Scientist: The target is formate dehydrogenase from Actinomycetota, possibly one domain of it: MITERLVAMANQIALGVPDRRHVSEQVAVHLRSFWAPSMIDELAAYAPAHEGELQPEVLAALAVLRPQEVSHG

The starting nanobody, numbered sequentially along its chain, is: EVQLVESGGGLVQPGGSLRLSCAASGFTFSDHFMSWVRQAPGKGLEWVATIFDDSDFTDYVDSVKGRFTISRDNAKKSLYLQMNSLRAEDTAVYYCAKMAVSPSLGFYRGQGTLVTVSS

Backbone model:
């Protein structure tokens, strides 16, 4: 499933950030810079019902990138 | 060691065409989504296009739709960007990017290839 791959990719990005003080910001910059908007949209739509599958910093990054979709929770 | 090497950039007149290439090594290329991103002088990175590992999905930033085509050849471990009808605003360093990588900019994109669109 494409959604499972997006979850894994986003978590991997978050876990790989060297500066642990700015993880969510760097995840947001990375997704905005390298992901198709439709991929961000799909992950943001998936996240509210599946927050346990995502790193906290990914959830925070998605809230910045797509405030309406992840703040429904 | 992951390596991405971009090539094919150059100076071209408005309305011209270029084909960018990216040679990949050090990872299983066929398992990864790939993107082209660009950085205009003095600006931040802008996403240009993405292609899925099996080429079933492609997408483009609105400003290049209909002019740019992303493609890949998994057997050759290569990513391409065909750029037609080039405009001055397309002037940038273009980078090939592996999607699920370390956020360090030096590890998930190549050195870039410069495209200059000018009379």
């Amino acid at each position: 499933m494409i959604t499972e791959r997006l979850v894994a990719m986003a978590n991997q990005i978050a876990l790989g950030v060297p500066d642990r003080r700015h993880v969510s910001e760097q995840v947001a910059v990375h997704l905005r810079s390298f992901w198709a908007p439709s991929m961000i949209d799909e992950l943001a739509a998936y996240a509210p019902a599946h927050e346990g599958e995502l790193q906290p910093e990914v959830l925070a990054a998605l809230a910045v990138l797509r405030p309406q979709e992840v703040s429904h929770g | 060691e992951v390596q991405l090497v971009e090539s094919g950039g150059g100076l071209v007149q408005p309305g011209g065409s270029l084909r960018l290439s990216c040679a990949a090594s050090g990872f299983t290329f066929s398992d990864h989504f790939m993107s082209w991103v660009r950085q205009a002088p003095g600006k931040g990175l802008e996403w240009v296009a993405t292609i899925f590992d099996d080429s079933d999905f492609t997408d483009y930033v609105d400003s290049v739709k209909g002019r740019f085509t992303i493609s890949r050849d998994n057997a050759k471990k290569s990513l391409y960007l065909q750029m037609n009808s080039l405009r001055a605003e397309d002037t940038a360093v273009y980078y090939c990017a592996k999607m699920a990588v370390s956020p360090s900019l030096g590890f998930y994109r190549g050195q870039g290839t410069l495209v200059t669109v000018s009379s």

Colleague: However plausible they seem, these structures and binding effects are computed, not measured.

Scientist: What does T50Y/Y108K do to the binder?

Colleague: T50 in CDR2 brushes target F34, W35, A36 and M39, while Y108 in CDR3 has no steady partner. The pair is predicted to weaken binding greatly. No reliable pose emerges, so neither swap can be singled out, and the starting design remains the parent sequence.

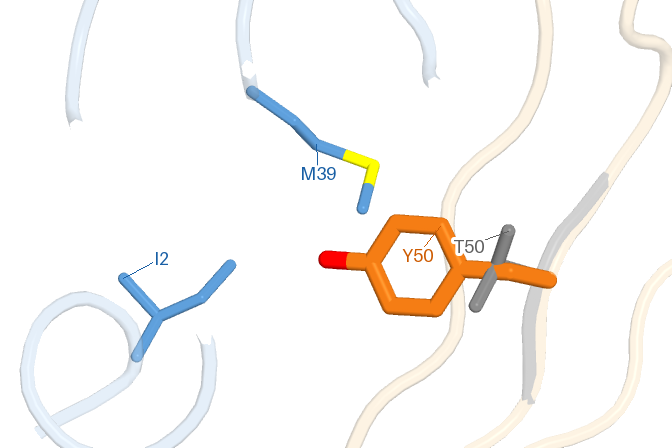
T50Y near target I2 and M39, with the old binder laid onto the new pose, the old side chain gray, the new one orange and target residues blue. Throughout, dashed lines are the polar contacts of just the one model drawn; the text counts only contacts that most of the models share.

Scientist: What about S104G in CDR3?

Colleague: S104 makes no lasting contact with the target. Predicted affinity rises, and S104G joins the parent sequence. G104 only grazes target P18, but binder S102 gains a hydrogen bond to the backbone of target I13. The backbone of binder M99 gains one to target W35, although M99 stops packing against target F34. Glycine's flexibility may let the loop settle where its neighbors can form these bonds.

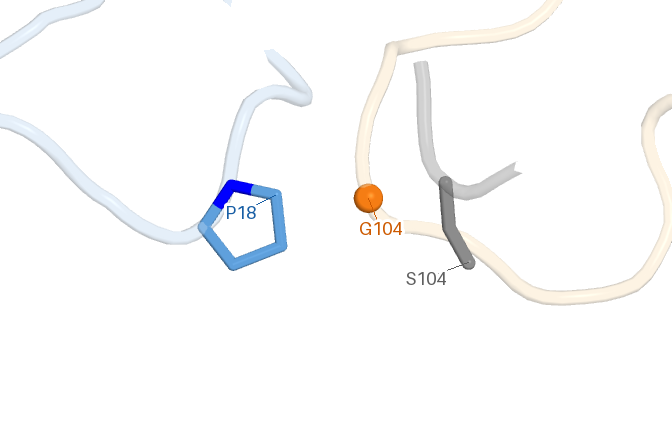
S104G beside target P18.

Scientist: How does S55D/M99N fare?

Colleague: S55 in CDR2 has no regular partner. M99 in CDR3 rests against target W35 and M39, with backbone hydrogen bonds to target H30 and W35. This candidate is disfavored by the calculation. D55 stays unengaged, N99 hydrogen-bonds to H30, and the pose shifts, taking binder F33 off target I2 and R5. A short polar amide is probably a poor match for that hydrophobic patch.

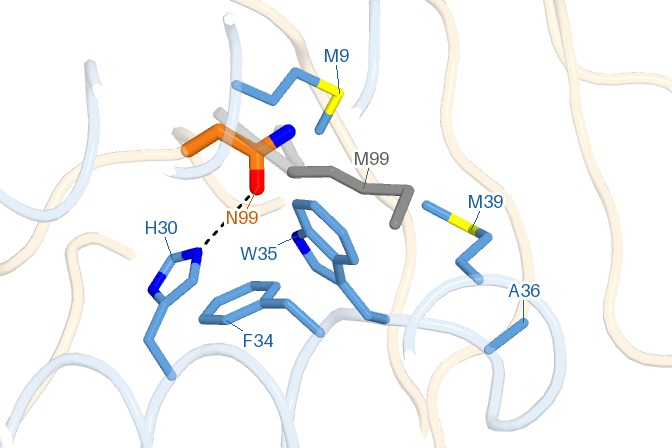
M99N among target M9, H30, F34, W35 and M39.

Scientist: And a larger ring, with F33W?

Colleague: F33 in CDR1 nestles against target I2, R5, M9 and M39, all in helices. Predicted affinity falls sharply. W33 trades I2 for target L6, while binder M99 loses its bond to W35 and its packing with M39, and binder S102 loses its bond to target I13. The bulkier ring seems to fit only at the expense of CDR3.

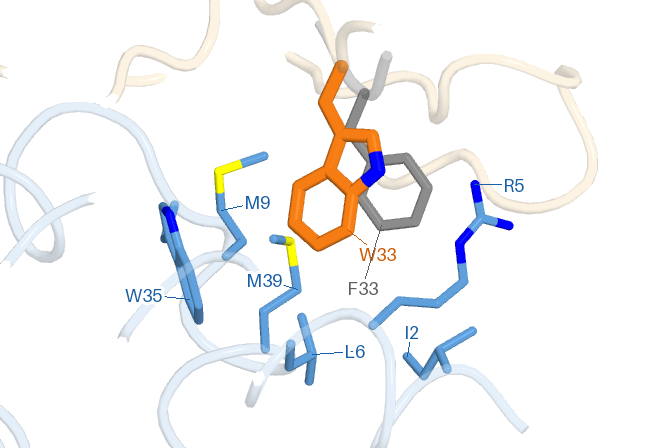
F33W with target I2, R5, L6, M9 and M39.

Scientist: What happens with S35I/S102R?

Colleague: Both serines hydrogen-bond to the target backbone: S35 in CDR1 at F34, and S102 in CDR3 at I13. S102 also lies against target I13, G16 and V17. The swaps are expected to hurt badly, and the binder cannot be placed with confidence. Replacing two small hydrogen-bonding residues with larger ones may crowd the interface, though their effects can't be separated.

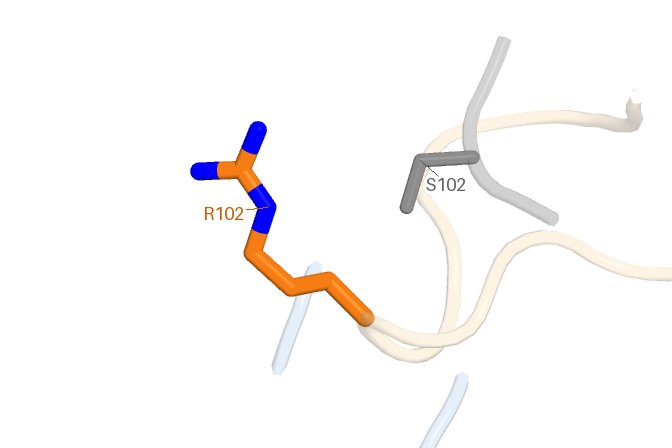
S102R, with the old binder laid onto the new pose and no target residue near enough to draw.

Scientist: Where does S55G/M99L come out?

Colleague: Binder S55 still has no steady contact, and M99 has its packing with target W35 and M39 and its backbone bonds to H30 and W35. The pair is predicted to strengthen binding, so the parent sequence now carries S55G/M99L/S104G. G55 finds no partner, while L99 packs against target M9, F34 and W35. Binder D31 gains a backbone hydrogen bond to target R5, and S102 loses its bond to target I13. Leucine plausibly suits this nonpolar patch, but G55 could contribute through loop shape.

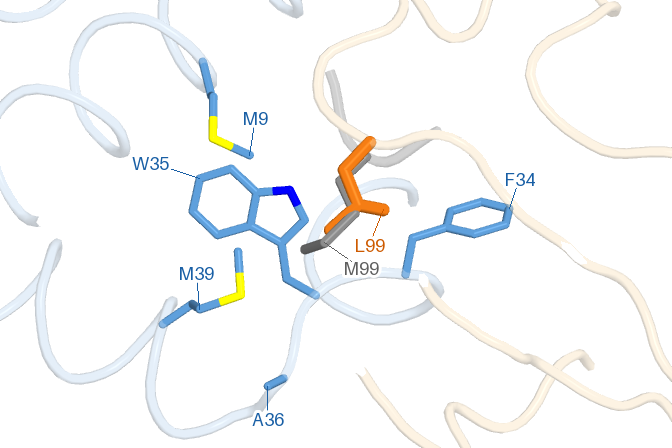
M99L amid target M9, F34, W35, A36 and M39.

Scientist: What does the calculation make of S35R/L99I?

Colleague: Binder S35 bonds to the backbone of target F34, and L99 sits against target M9, F34 and W35. The candidate is strongly disfavored and has no trustworthy pose. A long, charged arginine may not fit where serine did, though the two swaps aren't separated here.

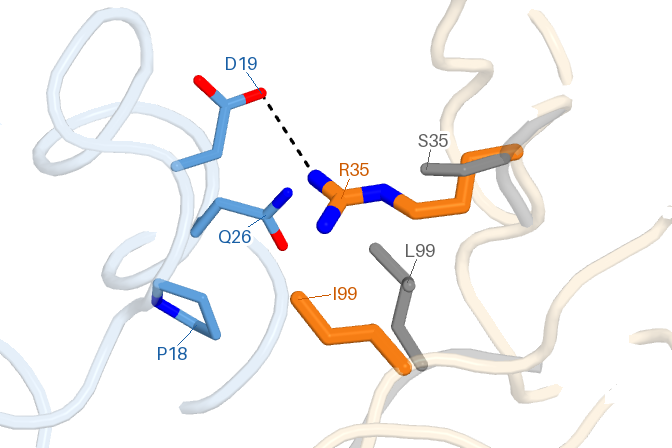
S35R/L99I with target P18, D19 and Q26, the old binder laid onto the new pose.

Scientist: Suppose the binder takes F33V/G104R?

Colleague: F33 spans target I2, R5, M9 and M39, whereas G104 has no stable contact in this parent sequence. These swaps are predicted to diminish binding greatly. V33 merely skims target R5, and R104 just reaches target G16. Valine is probably too short to cover the ring's footprint, and arginine offers little in return.

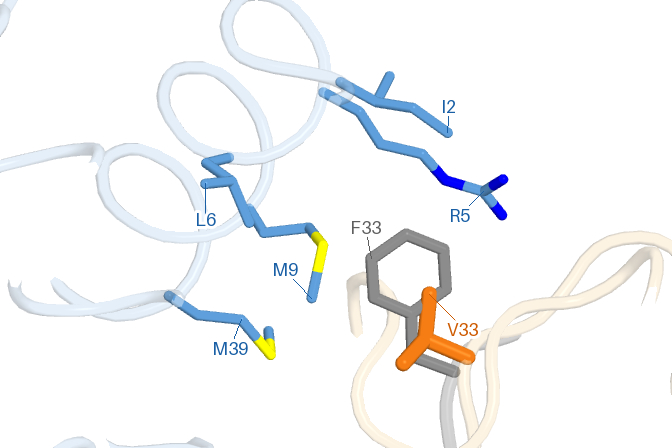
F33V facing target I2, R5, L6, M9 and M39.

Scientist: And L99I/G104W?

Colleague: Binder L99 contacts target M9, F34 and W35, and G104 is unengaged. Predicted affinity falls. Yet I99 keeps those partners and adds target M39 and backbone bonds to H30 and W35, while W104 lies against target V17, P18 and Q26. The contacts don't explain the loss. One possibility is that a beta-branched residue or the removal of glycine strains the loop.

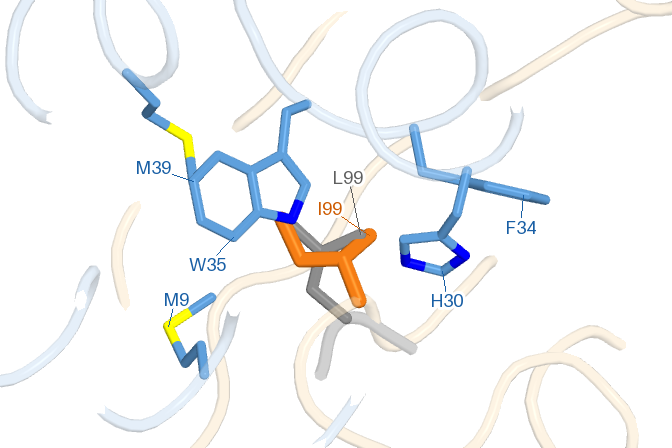
L99I surrounded by target M9, H30, F34, W35 and M39.

Scientist: How about H32N/T50Y?

Colleague: H32 in CDR1 grazes target R5, and binder T50 lightly touches target F34, W35, A36 and M39. The pair is expected to hurt severely. N32 has no steady contact, and Y50 presses against A36 and M39. Binder L99 gains backbone bonds, but binder F33 and F52 both lose target M39, and framework W47 loses target F34. Tyrosine may wedge its neighbors away, which would also fit the earlier T50Y candidate.

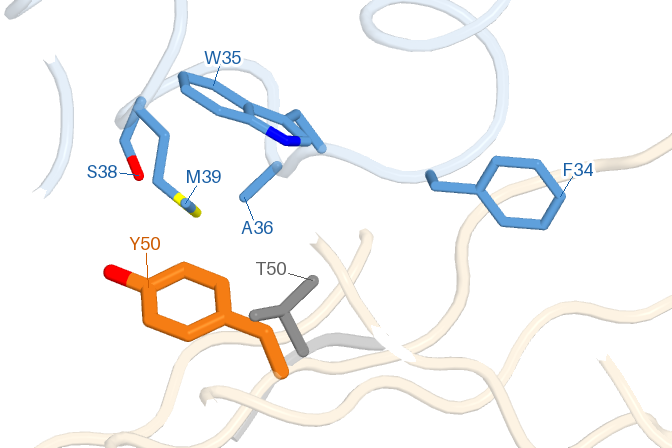
T50Y alongside target F34, W35, A36, S38 and M39.

Scientist: What comes of T50M/F52A, both in CDR2?

Colleague: T50 has those same light contacts, and F52 leans on target I2 and M39. There is a large drop in predicted affinity. M50 reaches M39, but A52 holds nothing, and binder F57 picks up target I2. Losing the aromatic ring probably leaves a gap that these contacts don't fill, and extra bulk at position 50 may add to the cost.

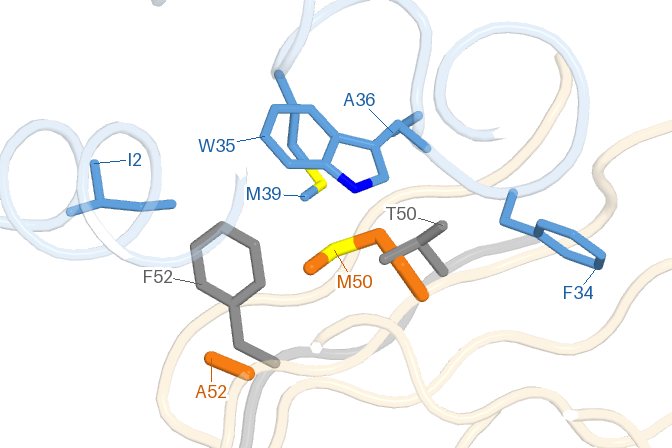
T50M/F52A with target I2, F34, W35, A36 and M39.

Scientist: What does Y108N do by itself?

Colleague: Binder Y108 has no persistent contact with the target. Predicted binding is essentially unchanged, and the parent sequence keeps tyrosine. N108 finds no partner either, so the position seems to contribute little to the interface.

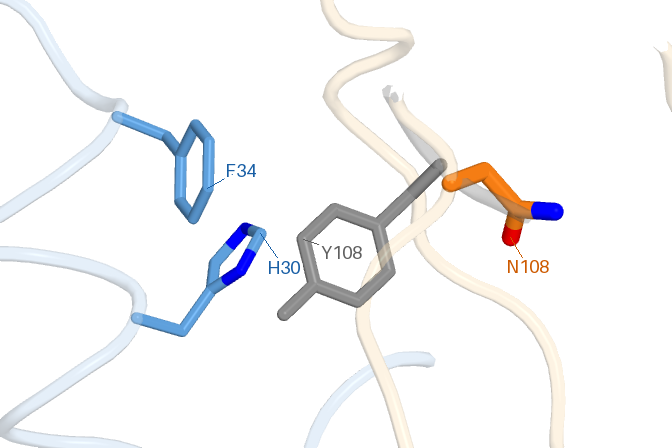
Y108N shown with target H30 and F34.

Scientist: And F33V/A100V?

Colleague: Binder F33 covers target I2, R5, M9 and M39, while A100 in CDR3 brushes target M9 and I13. The calculation heavily disfavors this candidate. V33 retains only M9, and V100 makes just glancing contact with target M9, Q12 and I13. Binder F52 gains target R5, apparently too little to compensate. Both F33V candidates point to the missing ring, although neither isolates it.

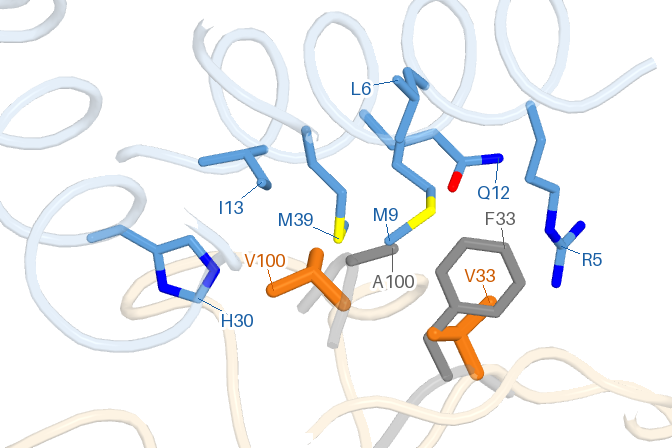
F33V/A100V near target R5, M9, Q12, I13 and M39.

Scientist: What is the prediction for D31N/S35Y in CDR1?

Colleague: D31 uses its backbone to hydrogen-bond with target R5, and S35 bonds to the backbone of target F34. The swaps are predicted to weaken binding drastically, leaving no dependable pose. Isoleucine, arginine and tyrosine at binder position 35 all share that result. Each comes with another swap, but together they suggest there is room only for a small side chain.

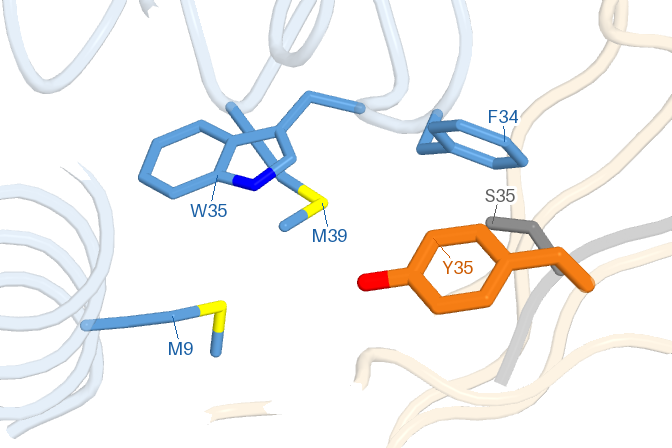
S35Y with target M9, F34, W35 and M39.

Scientist: How does H32E/Y108W compare with the parent sequence?

Colleague: Binder H32 only skims target R5, and Y108 has no regular partner. Predicted affinity holds about level, so neither swap is kept. E32 still just grazes R5, forming no salt bridge despite the opposite charges, and W108 stays unengaged. Binder L99 gains a backbone bond to target H30, and S102 settles against target I13 and V17, without a clear benefit. Both swapped positions appear peripheral.

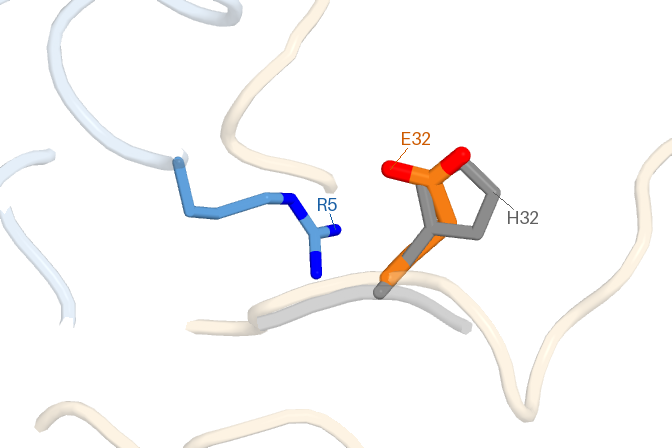
H32E next to target R5.

Scientist: What about F33D/F57N?

Colleague: Binder F33 sits against target I2, R5, M9 and M39, and F57 in CDR2 just touches target S38. This pair is predicted to diminish binding. D33 only brushes M39, and N57 has no steady contact. Binder F52 trades target I2 for M1, and binder D59 loses its hydrogen bond to S38. A carboxylate probably suits this largely nonpolar site poorly, even with R5 nearby. The contacts don't explain why the loss is milder than in the valine candidates.

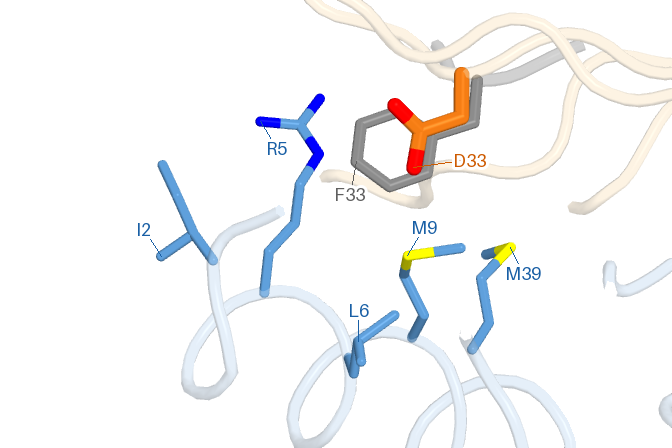
F33D among target I2, R5, L6, M9 and M39.

Scientist: And L99P?

Colleague: Binder L99 packs against target M9, F34 and W35. Predicted affinity falls steeply. P99 has only a backbone hydrogen bond to target H30. Proline likely lacks the reach to fill the hydrophobic patch, and its ring may constrain CDR3 unfavorably.

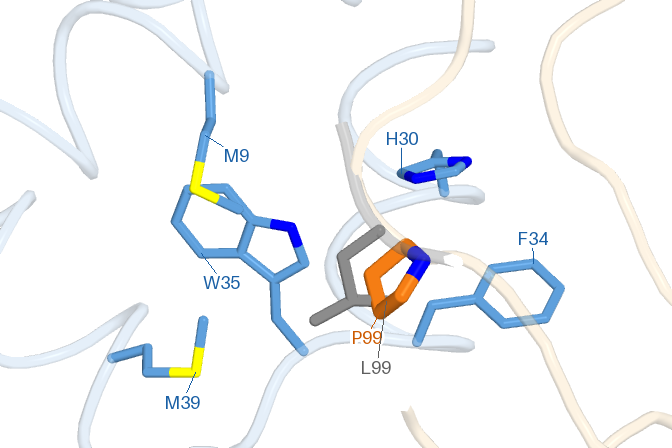
L99P with target M9, H30, F34, W35 and M39.

Scientist: Which design comes out best overall?

Colleague: The one carrying S55G/M99L/S104G. It is predicted to bind far better than the start, with moderate confidence in the modelled interface. Its sequence is: EVQLVESGGGLVQPGGSLRLSCAASGFTFSDHFMSWVRQAPGKGLEWVATIFDDGDFTDYVDSVKGRFTISRDNAKKSLYLQMNSLRAEDTAVYYCAKLAVSPGLGFYRGQGTLVTVSS

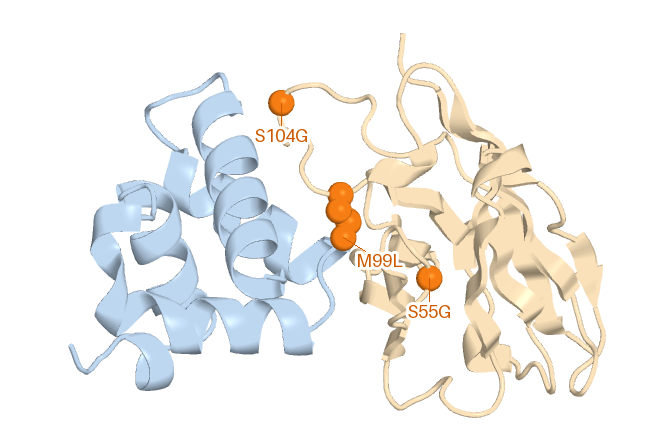
The whole final complex, with the target pale blue, the binder pale orange and S55G/M99L/S104G marked as orange spheres.

Scientist: So what does this target want from a binder?

Colleague: The predictions favor closely fitted hydrophobic side chains over target I2, M9, F34, W35 and M39. On the binder, that means phenylalanine at 33, probably an aromatic ring at 52, and leucine at 99. Binder V37, W47 and A97 also gather around target F34, with W47 extending along W35, A36 and P37, though no candidate varies them.

Polar contacts complete the modelled interface. Binder S35 bonds to the backbone of target F34, and binder D59 to target S38. Target R5 takes a salt bridge from binder D53 and a backbone hydrogen bond from binder D31. Glycine is favored at binder position 104, apparently for the freedom it gives CDR3, while 32 and 108 tolerate some change.

The predictions argue against enlarging or shrinking binder F33, against proline or a short polar residue at 99, and against added bulk at 35 or 50, although much of that evidence comes from paired swaps. They favor preserving the fit of this core over simply adding contacts.